# Nanobody variants against a bacterial LAGLIDADG domain protein

The target was a bacterial homing endonuclease LAGLIDADG domain-containing protein.

Target sequence: MTLGSFVRKRKYLFWSTKNYDGLSKEAVVEGILNYGDMNDVRELISLLGIQVVAKIFHEQTNRPRINYRPEVKNYFQLYFQKYA

Starting nanobody (VHH) binder, numbered sequentially along the chain: QVQLQESGGGLVQAGGSLRLSCAASGRTISTFTMGWYRQAPGKEREFVATILPGGLKDYADSVKGRFTISRDNAKNTVYLQMNSLKPEDTAVYYCAALDEIGDILLLRRPSSWDYWGQGTQVTVSS

The two are predicted to dock like this:
């Protein structure tokens, strides 16, 4: 499965773009961890690997402005601390 | 130690709705992963739904779109709203809890859960 095919299965999460194949890993991770269901998160981790997802998440939450809901941020900080 | 008590089960006609509750006591469950399972006679426990502390949800395909898991941390309670019920939904429904951060890849497995309630019977007649 490619990143583009992963995104195309989930167009409802990426409705603001026509170029599904042009979305970065960073944009996909942010969208899935914020708004996806648990199956979307499982498939994202299977696609990119937990280390890649965790690194992207840490970079995205280590900014002055964070685009994660507080509850989502808190959960995944603990999750990746334990499993990545 | 956590004790879980399910309620809200009963007899309902096909197409009907029920709302199950799982009241937790002994500890606050705001940081717990919570789930619902069901078991029909002679069958293995079947995953129904999970809700994470962060609000992410998971549903079995057989109930997706009809069932909604939710939590009310102020009441220390988890709910399962069951709509459009079918005779195939007939089972004992169990609440489950996991105190620690569990592996998202493994949460559908019954062995992943630390605490279980005693169950509430749901019977859907045609």
């Amino acid at each position: 499965m490619t990143l583009g095919s992963f995104v195309r299965k989930r167009k409802y999460l990426f409705w603001s773009t026509k170029n599904y194949d042009g979305l970065s890993k960073e944009a996909v991770v942010e969208g899935i961890l914020n708004y996806g269901d648990m199956n979307d998160v499982r498939e994202l981790i299977s696609l990119l690997g937990i280390q890649v997802v965790a690194k992207i998440f840490h970079e995205q939450t280590n900014r002055p402005r964070i685009n994660y809901r507080p509850e989502v941020k808190n959960y995944f900080q603990l999750y990746f601390q334990k499993y990545a | 130690q956590v004790q879980l008590q399910e309620s809200g089960g009963g007899l309902v006609q096909a197409g009907g709705s029920l709302r199950l509750s799982c009241a937790a006591s002994g500890r606050t469950i705001s940081t717990f992963t919570m789930g619902w399972y069901r078991q029909a006679p002679g069958k293995e426990r079947e995953f129904v739904a999970t809700i994470l502390p962060g609000g992410l949800k998971d549903y079995a395909d057989s109930v997706k779109g009809r069932f909604t898991i939710s939590r009310d941390n102020a009441k220390n309670t988890v709910y399962l709203q069951m709509n459009s019920l079918k005779p195939e939904d007939t089972a004992v429904y169990y609440c489950a809890a996991l105190d620690e951060i569990g592996d998202i890849l493994l949460l559908r497995r019954p062995s992943s859960w630390d605490y279980w309630g005693q169950g509430t019977q749901v019977t859907v007649s045609s």

All structures were predicted, and each binding outcome was computed from the modelled interface rather than measured.

## 1. P53S, G54K and G102R

Relative to the starting design, the first parent, P53S with G54K and G102R was predicted to disfavor complex formation. In the parent, binder P53 in CDR2 lay against target Y75, which binder G54 and G102 only grazed. The variant could not be placed reliably. Long side chains at the two glycines may have crowded the interface, but no single change could be blamed.

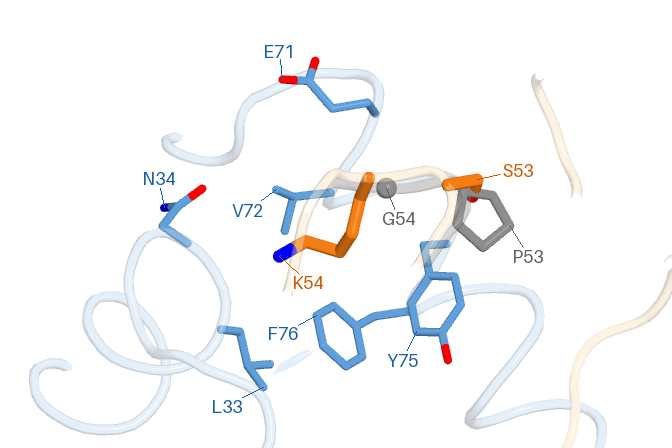
G54K and P53S, with old side chains in gray and new ones in orange, near target E71, V72, Y75 and F76 in blue. In every panel, a dashed line is a polar contact in that particular model; some don't hold up in repeat predictions, and the text doesn't count them.

## 2. I101L and I104F

Under I101L and I104F, predicted binding was worse than the parent's. Both CDR3 isoleucines had been well embedded: binder I101 among target Y75, L78, Y79, K82 and Y83, and binder I104 against target M38, R42 and Y79. No dependable complex emerged. Since both changes preserved hydrophobicity, a mismatch in shape or size was a plausible cause.

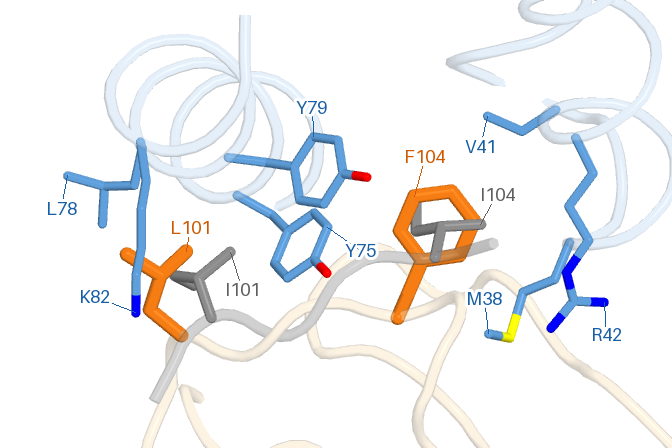
I104F and I101L beside target M38, V41, R42, Y75, L78, Y79 and K82.

## 3. L105F

In predicted binding, the L105F variant was greatly improved over the parent. Binder L105 in CDR3 had rested on target R42 alone. F105 kept that contact and reached I45 on the same target helix, while binder I104 gained contact with target V41. The broad aromatic ring probably covered the arginine and the nearby hydrophobic surface more fully than leucine could. This variant became the parent.

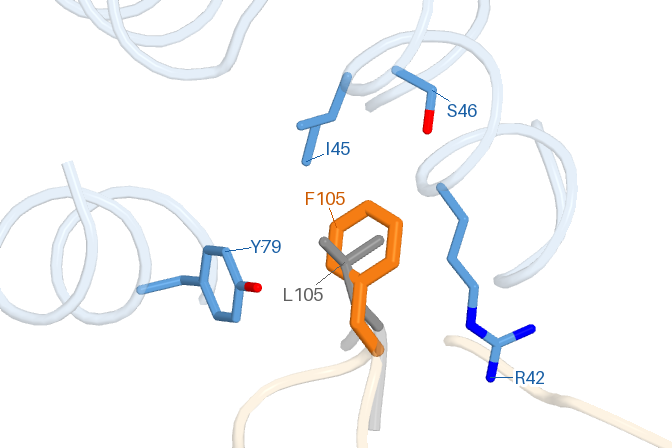
L105F with target R42, I45, S46 and Y79.

## 4. I101L

Compared with the new parent, I101L was predicted to disfavor complex formation. Binder L101 still touched target Y75, L78 and Y79, but lost both the packing and the backbone hydrogen bonds that isoleucine had made with target K82 and Y83. Moving the side-chain branch farther from the backbone may have made the hydrogen-bonded loop conformation harder to maintain.

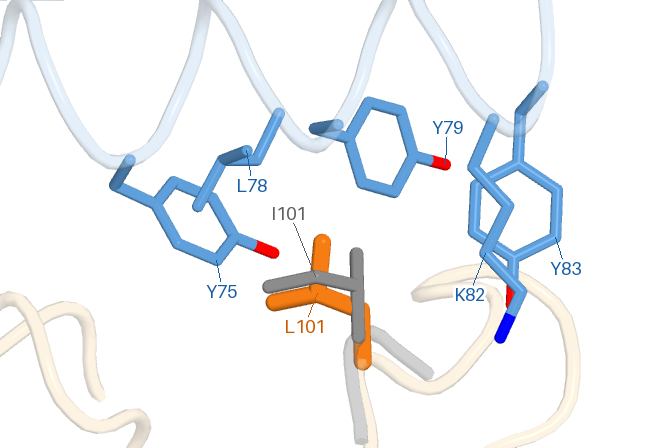
I101L alongside target Y75, L78, Y79, K82 and Y83.

## 5. I101L, G102A and D103P

With I101L, G102A and D103P, computed binding was far worse than the parent's. Binder D103 had leaned on target Y83 and, like binder I101, hydrogen-bonded to it through the backbone. The variant's placement was too uncertain to assign contacts. Alanine restricts the backbone more than glycine, and proline also lacks an amide hydrogen, so this CDR3 segment may have lost its fit.

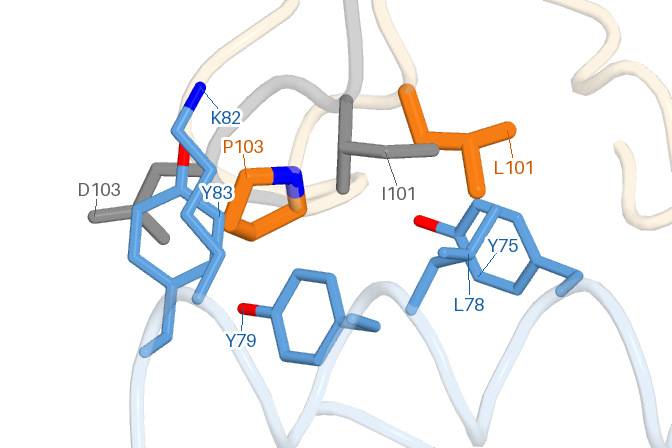
I101L and D103P laid onto the parent's pose, near target Y75, L78, Y79, K82 and Y83.

## 6. D58V

The D58V variant was severely impaired in predicted binding. In the parent, binder D58 in CDR2 touched target M38 and formed a salt bridge with target R42. Valine cannot pair with the arginine's positive charge, and the variant yielded no trustworthy complex. Because this change came alone, it suggested that the carboxylate was an important anchor.

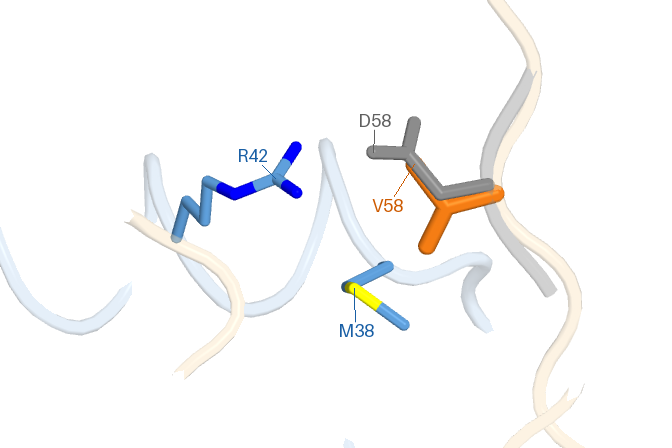
D58V superposed on the parent's pose, with target M38 and R42.

## 7. L52M and I104F

Relative to the parent, L52M with I104F was predicted to strongly disfavor complex formation. Binder M52 retained leucine's contacts with target M38 and Y75. Binder F104 newly reached target I45, Y75 and F76, but gave up packing against target R42 and a backbone hydrogen bond to target Y79. The ring may have been too bulky for the space between the helices, although its effect could not be separated from that of L52M.

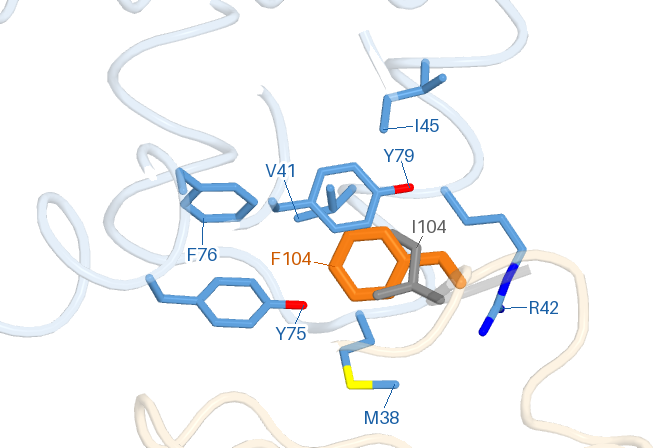
I104F among target M38, V41, R42, I45, Y75, F76 and Y79.

## 8. L107F

Under L107F, modelled binding was far worse than the parent's. Binder residue 107, in CDR3, lay against target M38 as either leucine or phenylalanine, so the contacts did not explain the loss. The exchange that had helped at binder position 105 did not transfer to this nearby site.

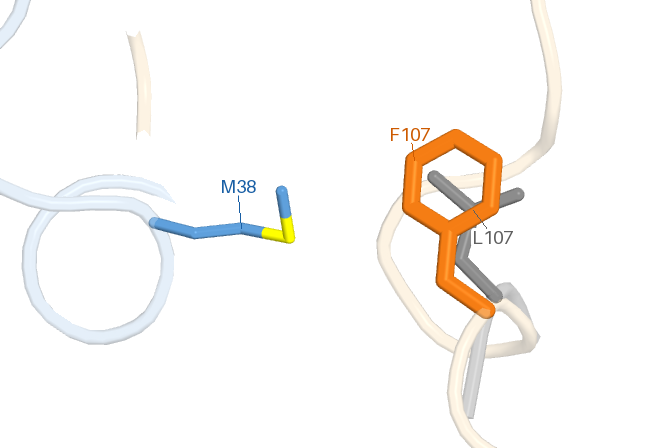
L107F next to target M38.

## 9. L52F and L107F

In computed binding, the variant carrying L52F and L107F was greatly impaired relative to the parent. Binder F52 still met target M38 and Y75, whereas binder F107 moved from target M38 to R42. Binder T50 lost target M38, binder I104 lost target V41, and the salt bridge from binder framework K64 to target D37 disappeared. The added bulk around target M38 may have displaced the surrounding interface.

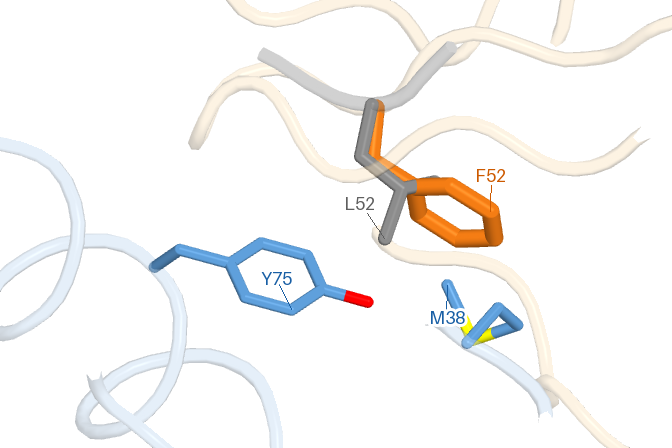
L52F with target M38 and Y75.

## 10. L52Q, E100P and I101L

Together, L52Q, E100P and I101L were predicted to make complex formation much less favorable than for the parent. No reliable arrangement of the chains was obtained. Proline removed the charge through which binder E100 had paired with target K82, and glutamine put a polar amide where binder L52 had met target M38 and Y75. Either could have added to the cost seen for I101L alone.

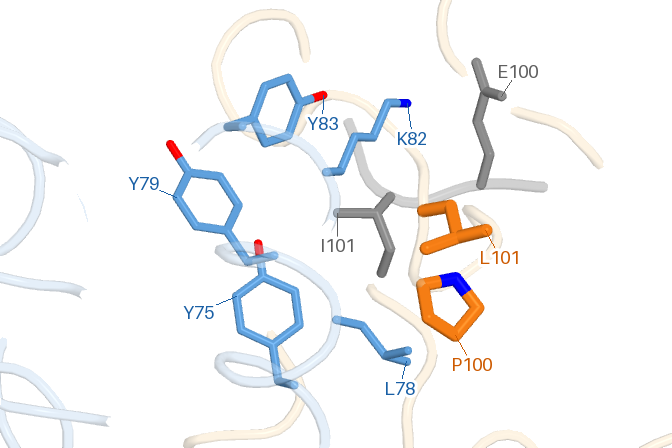
I101L and E100P near target Y75, L78, Y79, K82 and Y83.

## 11. D58V, I101V and G102F

With D58V, I101V and G102F, binding was expected to be far worse than the parent's. The model left the binder's position unresolved. D58V, which removed the partner of target R42, had been very costly alone and may have sufficed here. Little could therefore be inferred about shortening binder I101 or replacing binder G102 with a ring beside target Y75, Y79 and Y83.

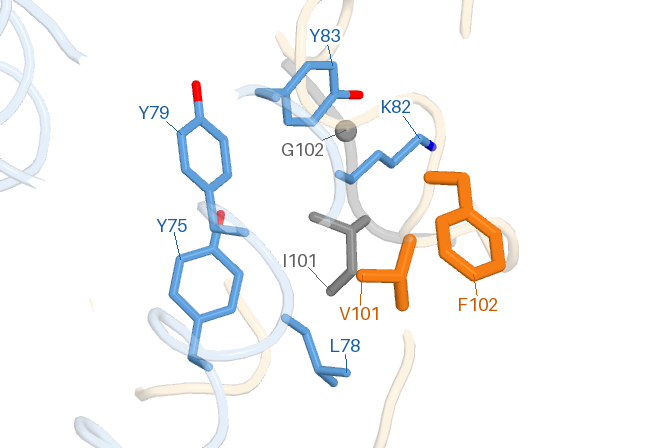
I101V and G102F overlaid on the parent's pose, beside target Y75, L78, Y79, K82 and Y83.

## 12. D103T and I104T

The variant with D103T and I104T was heavily impaired in predicted binding. In the parent, binder D103 adjoined target Y83, and binder I104 sat among target M38, V41, R42 and Y79. The new contacts could not be established. Threonine shares isoleucine's branching but is smaller and polar, which probably suited this largely hydrophobic site poorly; D103T may also have contributed.

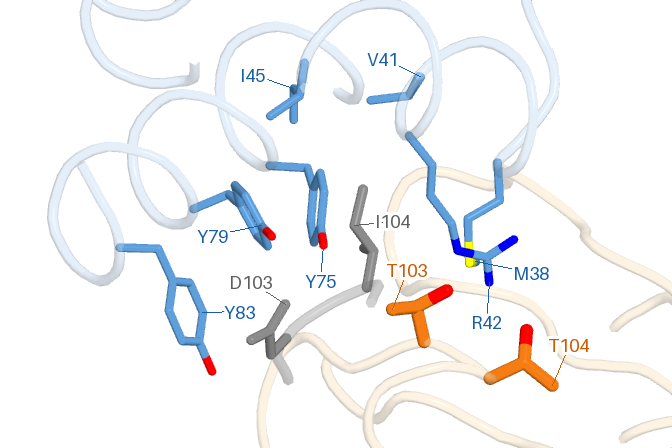
I104T and D103T laid onto the parent's pose, with target M38, V41, R42, Y79 and Y83.

## 13. L52E, I101L and I104L

Relative to the parent, L52E with I101L and I104L was predicted to leave complex formation essentially unaffected. Binder E52 maintained contact with target M38 and Y75, and binder L104 stopped packing against target R42 but kept its backbone hydrogen bonds. Unlike in variant 4, binder L101 preserved the backbone hydrogen bonds to target K82 and Y83, which may explain why it was tolerated here. The L105F parent was retained.

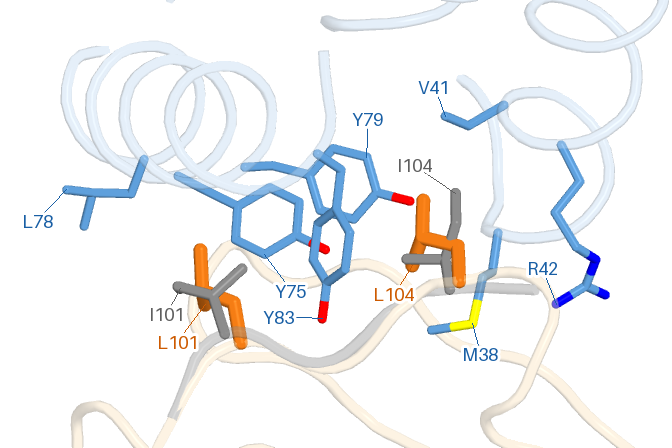
I104L and I101L among target M38, V41, R42, Y75, L78, Y79 and Y83.

## 14. K57R, D58Q and L107I

Under K57R, D58Q and L107I, predicted binding was far worse than the parent's. All three binder positions had engaged target M38, K57 through a hydrogen bond between backbones that arginine could in principle preserve. The variant could not be modelled convincingly on the target. Neutral glutamine cannot form the salt bridge to target R42, an explanation consistent with D58V, though the other changes were not excluded.

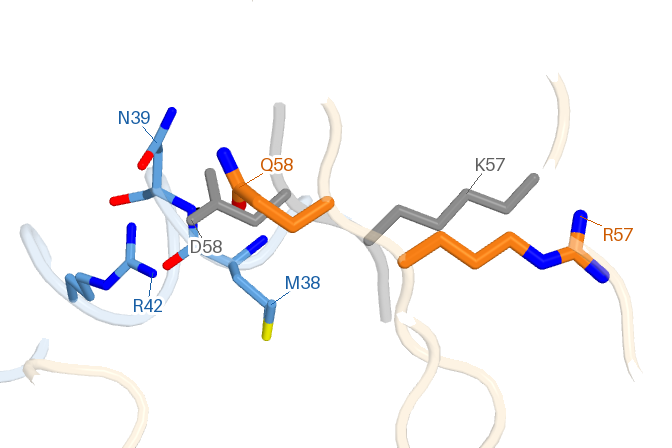
D58Q and K57R near target M38, N39 and R42.

## 15. L56M and I104L

In predicted binding, the variant carrying L56M and I104L was improved over the parent. Binder M56 in CDR2 kept leucine's contacts with target D37, M38 and V41 and extended to target L33 and F76. Binder L104 held on to target V41 and Y79, but lost packing against target M38 and R42 and the backbone hydrogen bond to Y79. The longer, flexible methionine may have filled its hydrophobic site better, although neither change was tested alone. Both were carried into the new parent.

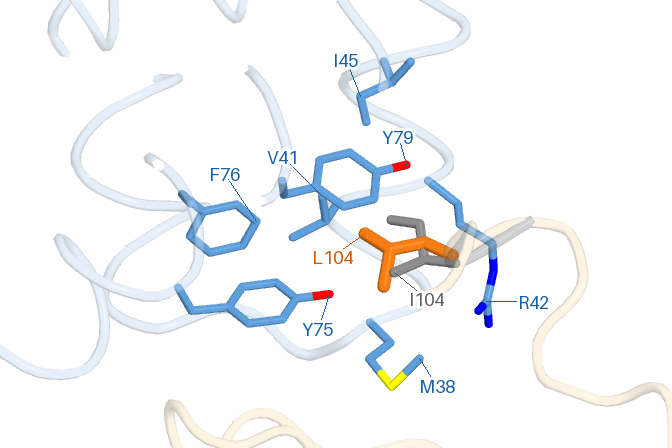
I104L with target M38, V41, R42, I45, Y75, F76 and Y79.

## 16. P53R, G54M and D103R

Compared with that parent, P53R with G54M and D103R was predicted to favor complex formation. Where binder G54 had only skimmed the surface, M54 settled against target E71, Y75 and F76. Binder R53 stayed on target Y75, binder R103 kept its packing and backbone hydrogen bond with target Y83, and binder L104 regained its hydrogen bond to target Y79. The added methionine packing was a plausible but unisolated source of the gain. This variant became the parent.

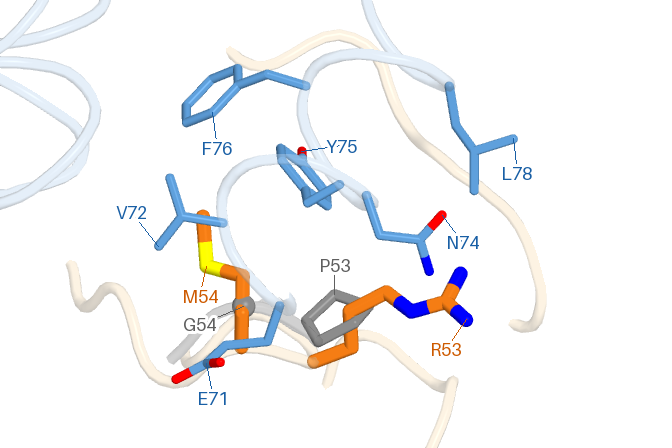
G54M and P53R beside target E71, V72, N74, Y75, F76 and L78.

## 17. L52E, M54P and I101L

With L52E, M54P and I101L, computed binding was far worse than the parent's. No well-defined complex was obtained. Proline at binder position 54 probably could not reproduce methionine's reach to target E71, Y75 and F76, and may have distorted CDR2. L52E and I101L had been tolerated in variant 13, but that was a different background, so M54P could not be held solely responsible.

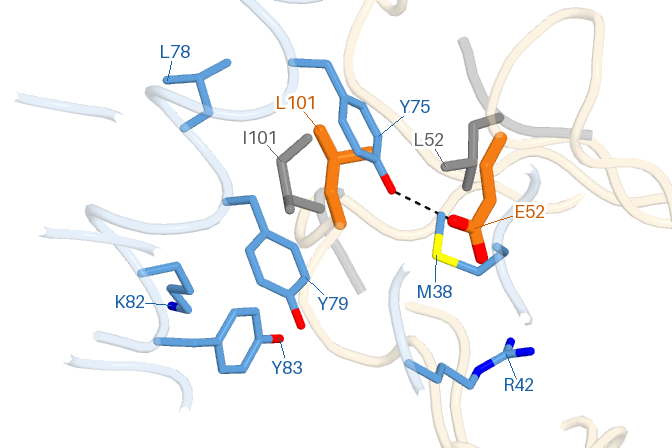
I101L and L52E near target M38, R42, Y75, L78, Y79, K82 and Y83.

## Best design and target preferences

Variant 16 ranked best overall, with predicted binding far better than that of the starting design and a confidently modelled interface. It carried P53R, G54M, L56M, D103R, I104L and L105F.

Final sequence: QVQLQESGGGLVQAGGSLRLSCAASGRTISTFTMGWYRQAPGKEREFVATILRMGMKDYADSVKGRFTISRDNAKNTVYLQMNSLKPEDTAVYYCAALDEIGRLFLLRRPSSWDYWGQGTQVTVSS

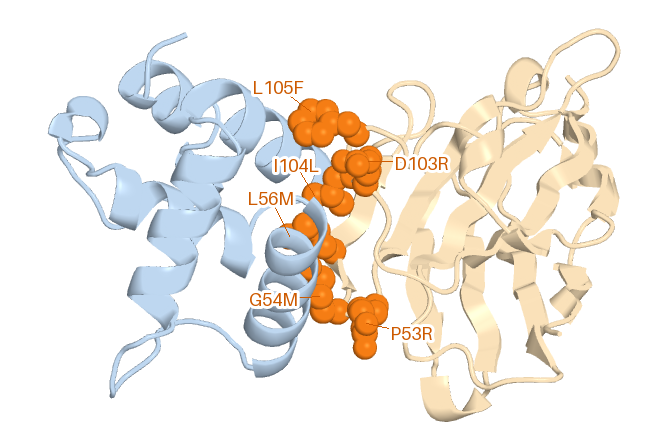
The whole final complex, with the target in pale blue, the binder in pale orange and side chains that differ from the start as orange spheres.

The predictions favored a binder that covered two helical stretches of the target, M38 to I45 and E71 to Y83, with closely fitted hydrophobic side chains. In binder CDR3, this meant isoleucine at 101 against target Y75, L78 and Y79, leucine or isoleucine at 104 between target V41 and Y79, and phenylalanine at 105 over target R42 and I45. Binder T50, L52 and L107 surrounded target M38. Flexible methionines at binder 54 and 56 reached target F76, although each was favored only as part of a combination.

The favored polar contacts centered on the salt bridge from binder D58 to target R42, accompanied by those from binder K64 to target D37 and binder E100 to target K82. Backbone hydrogen bonds from binder 57, 101, 103 and 104 completed the interface, and position 103 accommodated either aspartate or arginine.

The predictions argued most directly against losing the aspartate at binder 58 or placing phenylalanine at 107. Leucine at 101 was unfavorable except where its backbone hydrogen bonds survived. On the weaker evidence of combined changes, they also disfavored phenylalanine or threonine at 104, replacement of G102, and proline at 54, 100 or 103.